Student: The target is an anti-sigma factor antagonist from Actinoplanes: MNTYAVAQDDDLDALVVTPLADLDRDVAEEIRPALMSAAGAGRDVVVDLHAVHLIDSAGLGLLVRAHREAKRHGAQLSLAEPSRFVQTVLHTMRLDGVFSVVGSRSGPG

The starting antibody Fv, numbered sequentially along each chain, is: VH: EVQLQESGPSLVKPSQTLSLTCSVTGDSITSYKWSWIRKFPGNKLEYMGYISPAGKIHYHPSLKSRISITRDTSKNQYYLQLNSVTTEDTATYYCARGGLDYWGQGTSVTVSS VL: DIVLTQSPATLSVTPGDSVSLSCRASQSVFNFLHWYQQKSHESPRLLIKYASELLSGIPSRFSGSGSGTDFTLSINSVETEDFGMYFCQQSFDVNRTFGGGTKLEIK

Predicted structure:
């Protein structure tokens, strides 16, 4: 049973890691080996959050750690499609300046 | 249809610089990632590096001190430059589109005194 | 670098035989494993991308399977045009690598 997917975005030359469940402690531990492997591959990484409605401190810590790992390899980790709740958590934790957000539009177009 | 064609010298002396051109037709060079690959005697393939649509470059670390990949968008061409060659650089050199779905025909380069 | 180990190095078969070619990665490459054919005096030709996606125009006797570290290229009923070299290639790591190849030759 997959709680995540790993894909490539040909246009961005980036690895895309997509959690398929909310990022709580159990899901974060299951995803961690794959996300950290992707972050260590020397390529830009996009974490696609379209299926993630809730994120706790373990999930957030994983994203921060993966971001730092990508940076160590000269690459960038970005978030795609964060929910309004996830965006609020990022802002509240003062992490909204840490992550680039891609493929997202604020408000009605 | 996308077509790639390598061009350059077939013989280069040791310590000189190998310079190759890939001419691309049927696609804009700014629309894709473009790669250089070489095949050594004995059928070993090596991915040398690429240039991205945005102009971002990646080189294999073993070549990083000697390799340069550049492009000229007005000519729809991209280039390989390999400095300080030795006989170990004798290979067939290929250019290829990003997903390695289209390849040039290859150009044989011998490094010899 | 991620090492891709192909086995066997050489397969000698008669047309009509079915064969499987193995590629093992030194670490997981997920499904970012691609298969190429190269005949004498030709450029490599992409057959299968992302472990199992057959490219348009490639005969259906070719198929790919596997994920993670173990991958297989299968040819059902080898034809005379299939003889040549077969390479696997991973695109997960920024430093792309190729396997050492399997030579498919007539018995």
């Amino acid at each position: 049973m997959n709680t995540y997917a790993v894909a490539q975005d040909d246009d961005l030359d980036a690895l895309v890691v997509t959690p398929l469940a909310d990022l709580d402690r159990d899901v974060a531990e299951e995803i961690r080996p794959a996300l950290m492997s992707a972050a260590g591959a020397g390529r830009d990484v996009v974490v696609d959050l379209h299926a993630v409605h809730l994120i706790d401190s373990a999930g957030l810590g994983l994203l921060v750690r993966a971001h730092r790992e990508a940076k160590r390899h000269g690459a960038q980790l970005s978030l795609a499609e964060p929910s309004r709740f996830v965006q609020t958590v990022l802002h509240t934790m003062r992490l909204d300046g840490v992550f680039s957000v891609v493929g997202s539009r604020s408000g009605p177009g | 249809e996308v077509q790639l064609q390598e061009s350059g010298p077939s013989l280069v002396k040791p310590s000189q610089t190998l310079s190759l051109t890939c001419s691309v037709t049927g696609d804009s060079i700014t629309s894709y990632k473009w790669s250089w690959i070489r095949k050594f005697p004995g059928n070993k393939l090596e991915y040398m590096g690429y240039i991205s649509p945005a102009g971002k470059i990646h080189y294999h670390p073993s070549l990083k001190s000697r390799i340069s990949i550049t492009r000229d968008t007005s000519k729809n061409q991209y280039y390989l430059q390999l400095n300080s060659v030795t006989t170990e650089d004798t290979a067939t050199y290929y250019c290829a589109r990003g997903g390695l779905d289209y390849w040039g025909q290859g150009t044989s380069v011998t490094v010899s005194s | 670098d991620i090492v891709l180990t192909q086995s066997p190095a050489t397969l000698s078969v008669t047309p009509g035989d079915s064969v499987s070619l193995s590629c093992r990665a030194s670490q997981s490459v997920f499904n970012f494993l691609h298969w190429y054919q190269q005949k004498s005096h030709e450029s490599p030709r992409l057959l299968i991308k992302y472990a199992s996606e057959l490219l348009s125009g490639i005969p259906s006797r070719f198929s790919g399977s596997g994920s993670g570290t173990d991958f297989t290229l299968s040819i059902n009923s080898v034809e005379t045009e299939d003889f040549g070299m077969y390479f696997c290639q991973q695109s997960f790591d920024v430093n792309r690598t190729f396997g050492g190849g399997t030579k498919l030759e007539i018995k």

Tutor: All structures and effects on binding here are a model's predictions, not measurements.

Student: How does L:D93A+L:R96N bind compared with the starting design?

Tutor: More tightly, by prediction, so it becomes the parent. L:Arg96 formed a salt bridge with target Asp13 but sat near the like charge of target Arg43, and L:Asn96 does neither. Position L:93 only grazes target Ala41 and Arg43, before and after. Relieving the repulsion may outweigh losing the bridge.

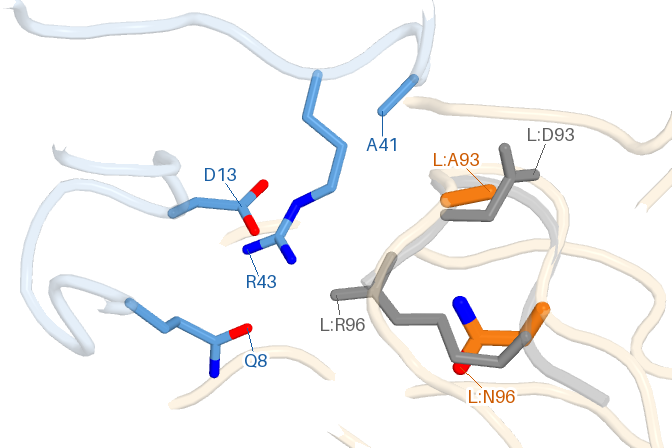
L:D93A+L:R96N near target Asp13, Ala41 and Arg43, with old side chains gray, new ones orange and target residues blue. Dashes in these pictures mark polar contacts in a single prediction; a bond that most other predictions lack is treated as absent in the text.

Student: Is H:K33S+L:F32L+L:V94R enhancing, neutral or detrimental?

Tutor: Detrimental in the model, so the parent stays. H:Ser33 gives up the lysine's salt bridge to target Asp13. L:Leu32 keeps target Ala7 and Gln8 but misses Val6 and Leu15, and L:Phe92 loses its backbone hydrogen bond to target Arg43. L:Arg94 adds a bond to target Gly42's backbone, apparently too little compensation.

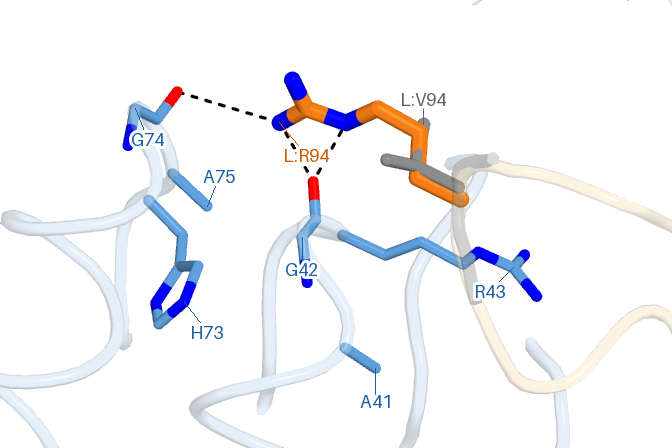
L:V94R near target Ala41, Gly42 and Arg43.

Student: What does H:Y50S+H:P53K+L:S91T do to the strength of the complex?

Tutor: It is predicted to strengthen it, and all three swaps carry forward. H:Ser50 loses the tyrosine's packing and hydrogen bond with target Asp13, while L:Thr91 keeps the backbone bond to target Arg43. H:Lys53 forms a salt bridge with target Asp11 where proline had no steady contact. A positive charge beside this acidic loop plausibly helps.

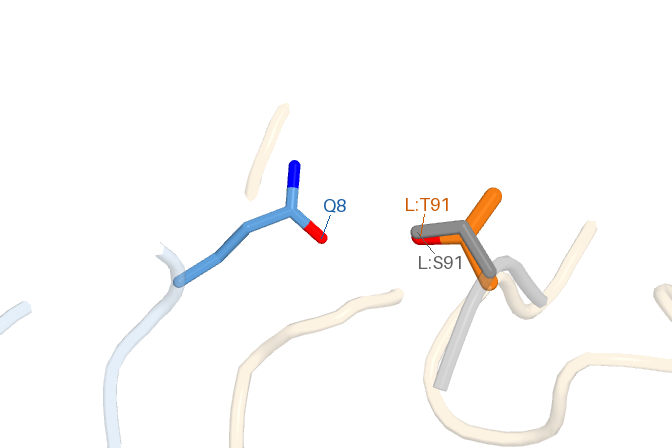
L:S91T near target Gln8.

Student: Should L:Y50L+L:A93L+L:V94S bind worse than the parent?

Tutor: Yes, far worse by prediction. L:Leu93 gains packing against target Ala41, and L:Ser94 preserves the valine's contacts. The visible loss is L:Tyr50's hydrogen bond to target Gln8, which a leucine side chain cannot make.

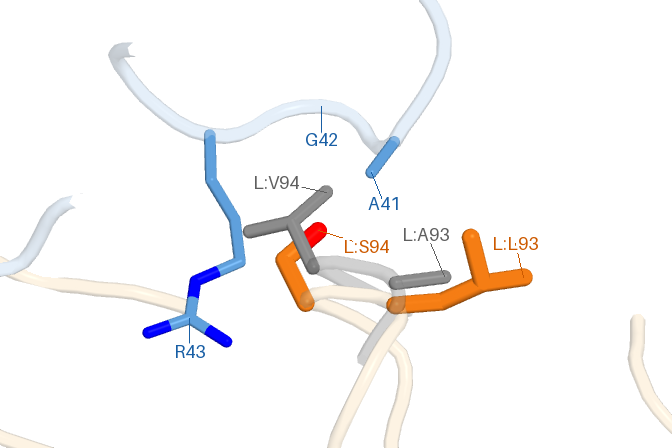
L:V94S and L:A93L near target Ala41, Gly42 and Arg43.

Student: Does H:S52I+L:Y50S+L:F92Y make the association less stable?

Tutor: Yes, the modelled association is much less stable. H:Ile52 now rests against target Asp13, and H:His58 gains a hydrogen bond to it. L:Tyr92 trades packing on target Ser37 and Ala38 for hydrogen bonds there. But L:Ser50 loses target Gln8, and the added bonds may not repay that loss or the reduced helix packing.

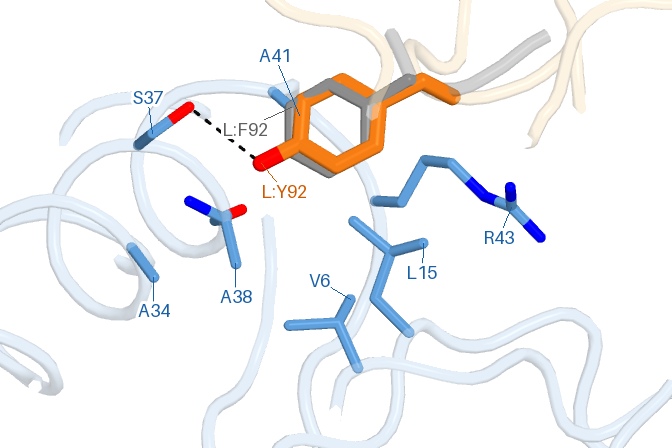
L:F92Y near target Leu15, Ser37, Ala38 and Ala41.

Student: Would ordering L:F30N+L:N31L+L:V94T give me a better binder?

Tutor: No, expect a far worse one. The model cannot place it reliably, so its contacts are unknown. L:Phe30 lay against target Val6 and Ala34, a nonpolar patch that asparagine probably suits poorly.

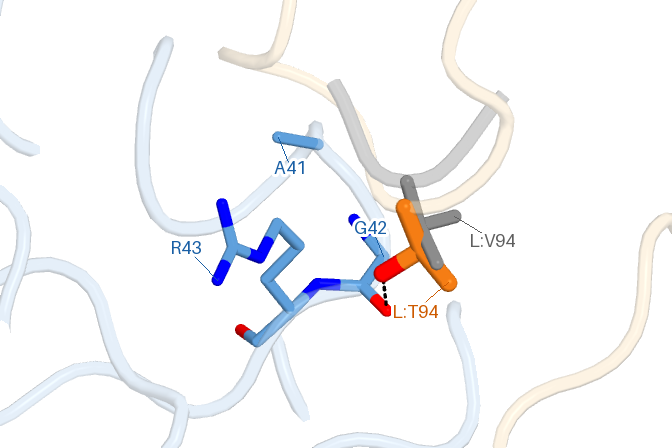
L:V94T near target Ala41, Gly42 and Arg43.

Student: How does H:K33S+H:S52R+L:F92Q compare with the parent?

Tutor: Predicted binding is much weaker, again with no trustworthy placement. In this parent, both heavy-chain residues only brush target Asp13. L:Phe92 covers target Leu15, Ser37, Ala38 and Ala41, so replacing its ring with a polar amide is the likeliest cause.

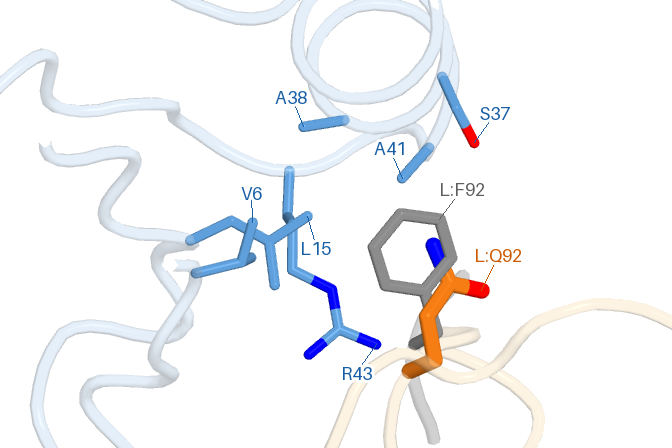
L:F92Q near target Leu15, Ser37, Ala38 and Ala41.

Student: How would you classify H:K53H+L:F32T+L:T91K?

Tutor: Strongly detrimental, as computed. H:His53 exchanges the salt bridge to target Asp11 for a bond to its backbone and packing on Leu12. L:Thr32 retains only target Ala7. L:Lys91 gains a bridge to target Asp10 and packs against Gln8, but this seemingly cannot offset the losses.

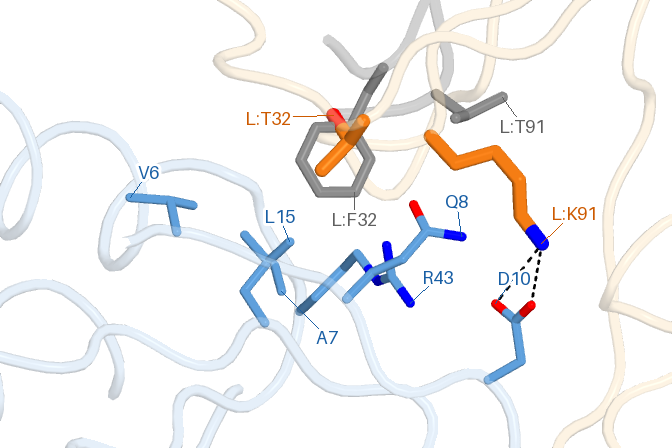
L:F32T and L:T91K near target Ala7, Gln8, Asp10 and Leu15.

Student: What does L:N31L+L:F32L+L:F92Y do to the complex?

Tutor: It greatly weakens predicted binding and leaves the pose uncertain. L:Asn31 had no steady contact, but both phenylalanines packed against target Leu15 and its surroundings. Changing them together may disturb that patch.

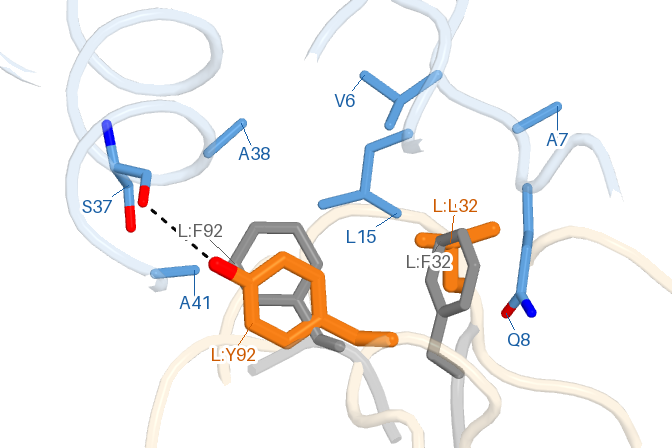
L:F92Y and L:F32L near target Val6, Gln8, Leu15 and Ala41.

Student: Should H:Y32N+L:V94R bind worse?

Tutor: No, it should bind about the same, and the parent stays. Position H:32 has no steady contact either way. L:Arg94 keeps the backbone-to-backbone bond with target Ala41 and adds a bond to Gly42. Since it is tolerated here, the other swaps probably explain round two.

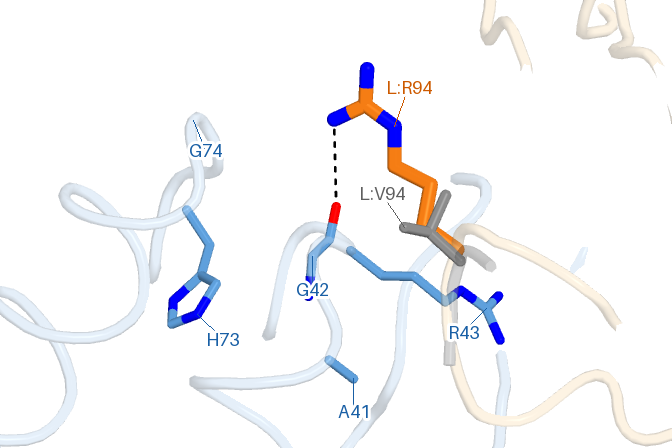
L:V94R near target Ala41, Gly42 and Arg43.

Student: Does L:F30R+L:N31Y+L:Y50F destabilize the association?

Tutor: Yes, greatly in the model, and the antibody adopts a different pose. L:Arg30 pairs with target Asp48 and Glu81, while L:Tyr31 and L:Phe50 settle around target Val46 and Val102. Losing both L:Phe30's nonpolar packing and L:Tyr50's hydroxyl may undermine the original site.

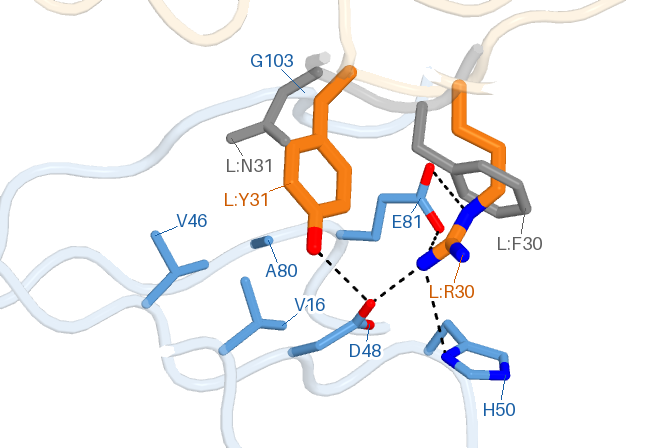
L:N31Y and L:F30R near target Val46, Asp48 and Glu81, with the old binder laid onto the new pose.

Student: Would ordering H:S52N+L:F32L+L:N96F get me a better binder?

Tutor: Yes, a better one by prediction, and it becomes the parent. H:Asn52 hydrogen-bonds to target Asp13, which serine only grazed. L:Leu32 gives up target Val6 and Leu15, but L:Tyr50 now packs against target Gln8 and L:Thr91 bonds to it. H:Lys33 comes near the like charge of target Arg43, and L:Phe96 makes no steady contact. The closer hold on Asp13 and Gln8 may explain the gain.

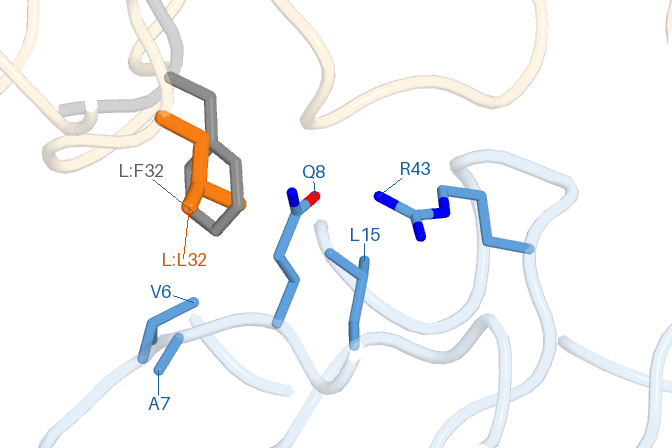
L:F32L near target Val6, Ala7, Gln8 and Leu15.

Student: How does L:Q27Y+L:Y50Q+L:V94L bind relative to that parent?

Tutor: More weakly, the model suggests. L:Tyr27 loses only a faint contact with target Ser37, and L:Leu94 keeps the valine's contacts. L:Gln50 loses both the bond and the packing with target Gln8, so polarity alone seems a poor substitute for tyrosine.

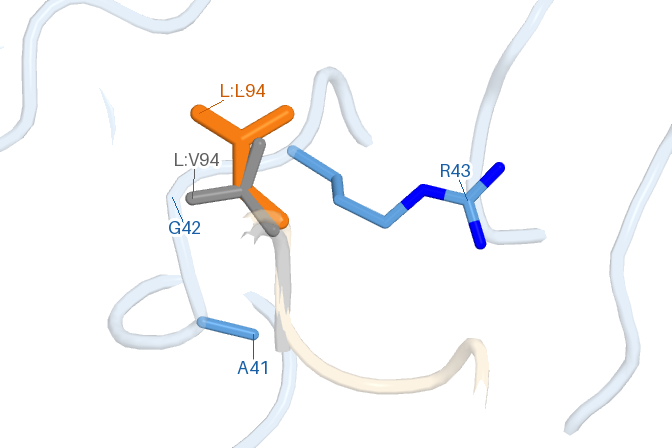
L:V94L near target Ala41, Gly42 and Arg43.

Student: Does L:L32D+L:Y50W+L:A93R enhance binding or harm it?

Tutor: It harms predicted binding severely, and no reliable pose emerges. L:Leu32 and L:Tyr50 both lay against target Gln8. Aspartate may be unwelcome near target Asp10, and tryptophan is bulkier and lacks the hydroxyl, but these are guesses.

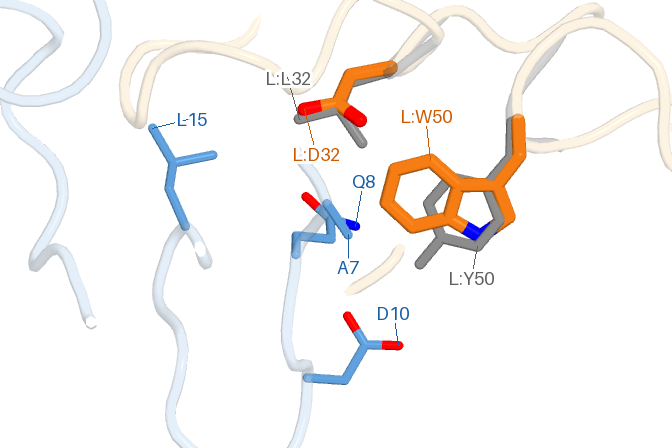
L:L32D and L:Y50W near target Ala7, Gln8 and Asp10, with the variant laid onto the earlier design's pose.

Student: What does L:L32F+L:F92L+L:V94I do to binding strength?

Tutor: It is computed to lower it sharply. L:Phe32 regains target Val6 and Leu15, and L:Ile94 keeps the same contacts, though L:Thr91 loses its bond to target Gln8. L:Leu92 reaches only target Leu15, abandoning Ser37, Ala38 and Ala41. Leucine is hydrophobic but apparently too small to span strand and helix.

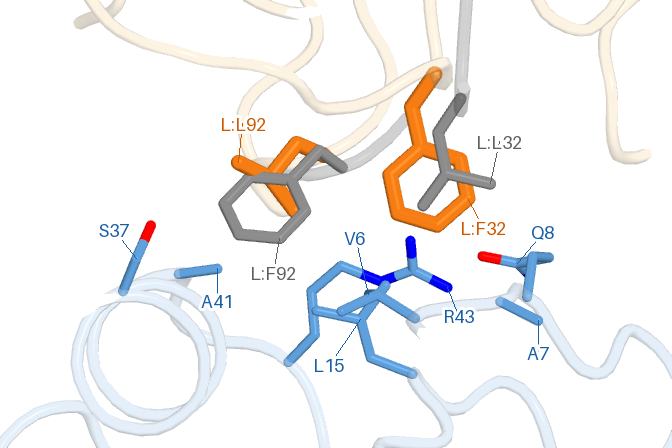
L:F92L and L:L32F near target Val6, Leu15, Ser37 and Ala41.

Student: Should L:F30M+L:L32V bind worse than the parent?

Tutor: Yes, it is expected to bind far worse. L:Met30 still packs against target Val6 and Ala34, while the shorter L:Val32 loses leucine's packing on target Ala7 and Gln8. That gap may matter, though contacts cannot show whether methionine also fits less well.

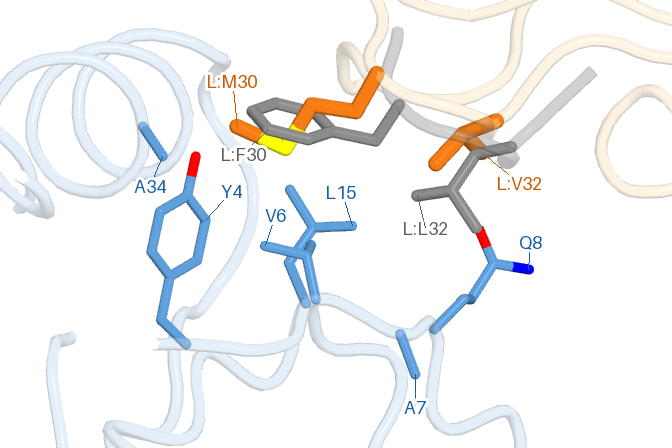
L:F30M and L:L32V near target Val6, Ala7, Gln8 and Ala34.

Student: Which design is best overall?

Tutor: The one from round twelve, predicted to bind far better than the start, with a confidently modelled interface. It carries H:Y50S+H:S52N+H:P53K+L:F32L+L:S91T+L:D93A+L:R96F: VH: EVQLQESGPSLVKPSQTLSLTCSVTGDSITSYKWSWIRKFPGNKLEYMGSINKAGKIHYHPSLKSRISITRDTSKNQYYLQLNSVTTEDTATYYCARGGLDYWGQGTSVTVSS VL: DIVLTQSPATLSVTPGDSVSLSCRASQSVFNLLHWYQQKSHESPRLLIKYASELLSGIPSRFSGSGSGTDFTLSINSVETEDFGMYFCQQTFAVNFTFGGGTKLEIK

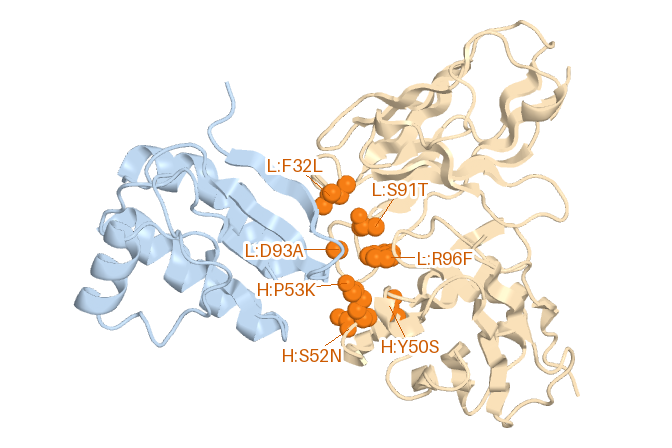
The final complex, with the target pale blue, the binder pale orange and side chains changed from the start as orange spheres.

Student: What does this target want from a binder?

Tutor: Swaps always came in groups, so individual roles are inferred. The predictions favor L:Phe92 across target Leu15 and the helix from Ser37 to Ala41, L:Phe30 on target Val6 and Ala34, and L:Tyr50 on target Gln8. Every variant replacing one of these fared worse. They also favor leucine or phenylalanine at L:32, with L:Thr91 bonding to target Gln8 and Arg43.

On the heavy chain, they favor positive charges and hydrogen-bond donors facing the target's aspartates: H:Lys33 and H:Asn52 at Asp13, H:Lys53 at Asp11, and H:Lys56 at Asp44. L:94 bonds to target Ala41 through its backbone and accepts arginine as well as valine.

They argue against small or polar residues at L:32, against arginine at L:96 beside target Arg43, and against trading aromatic packing for extra polar contacts.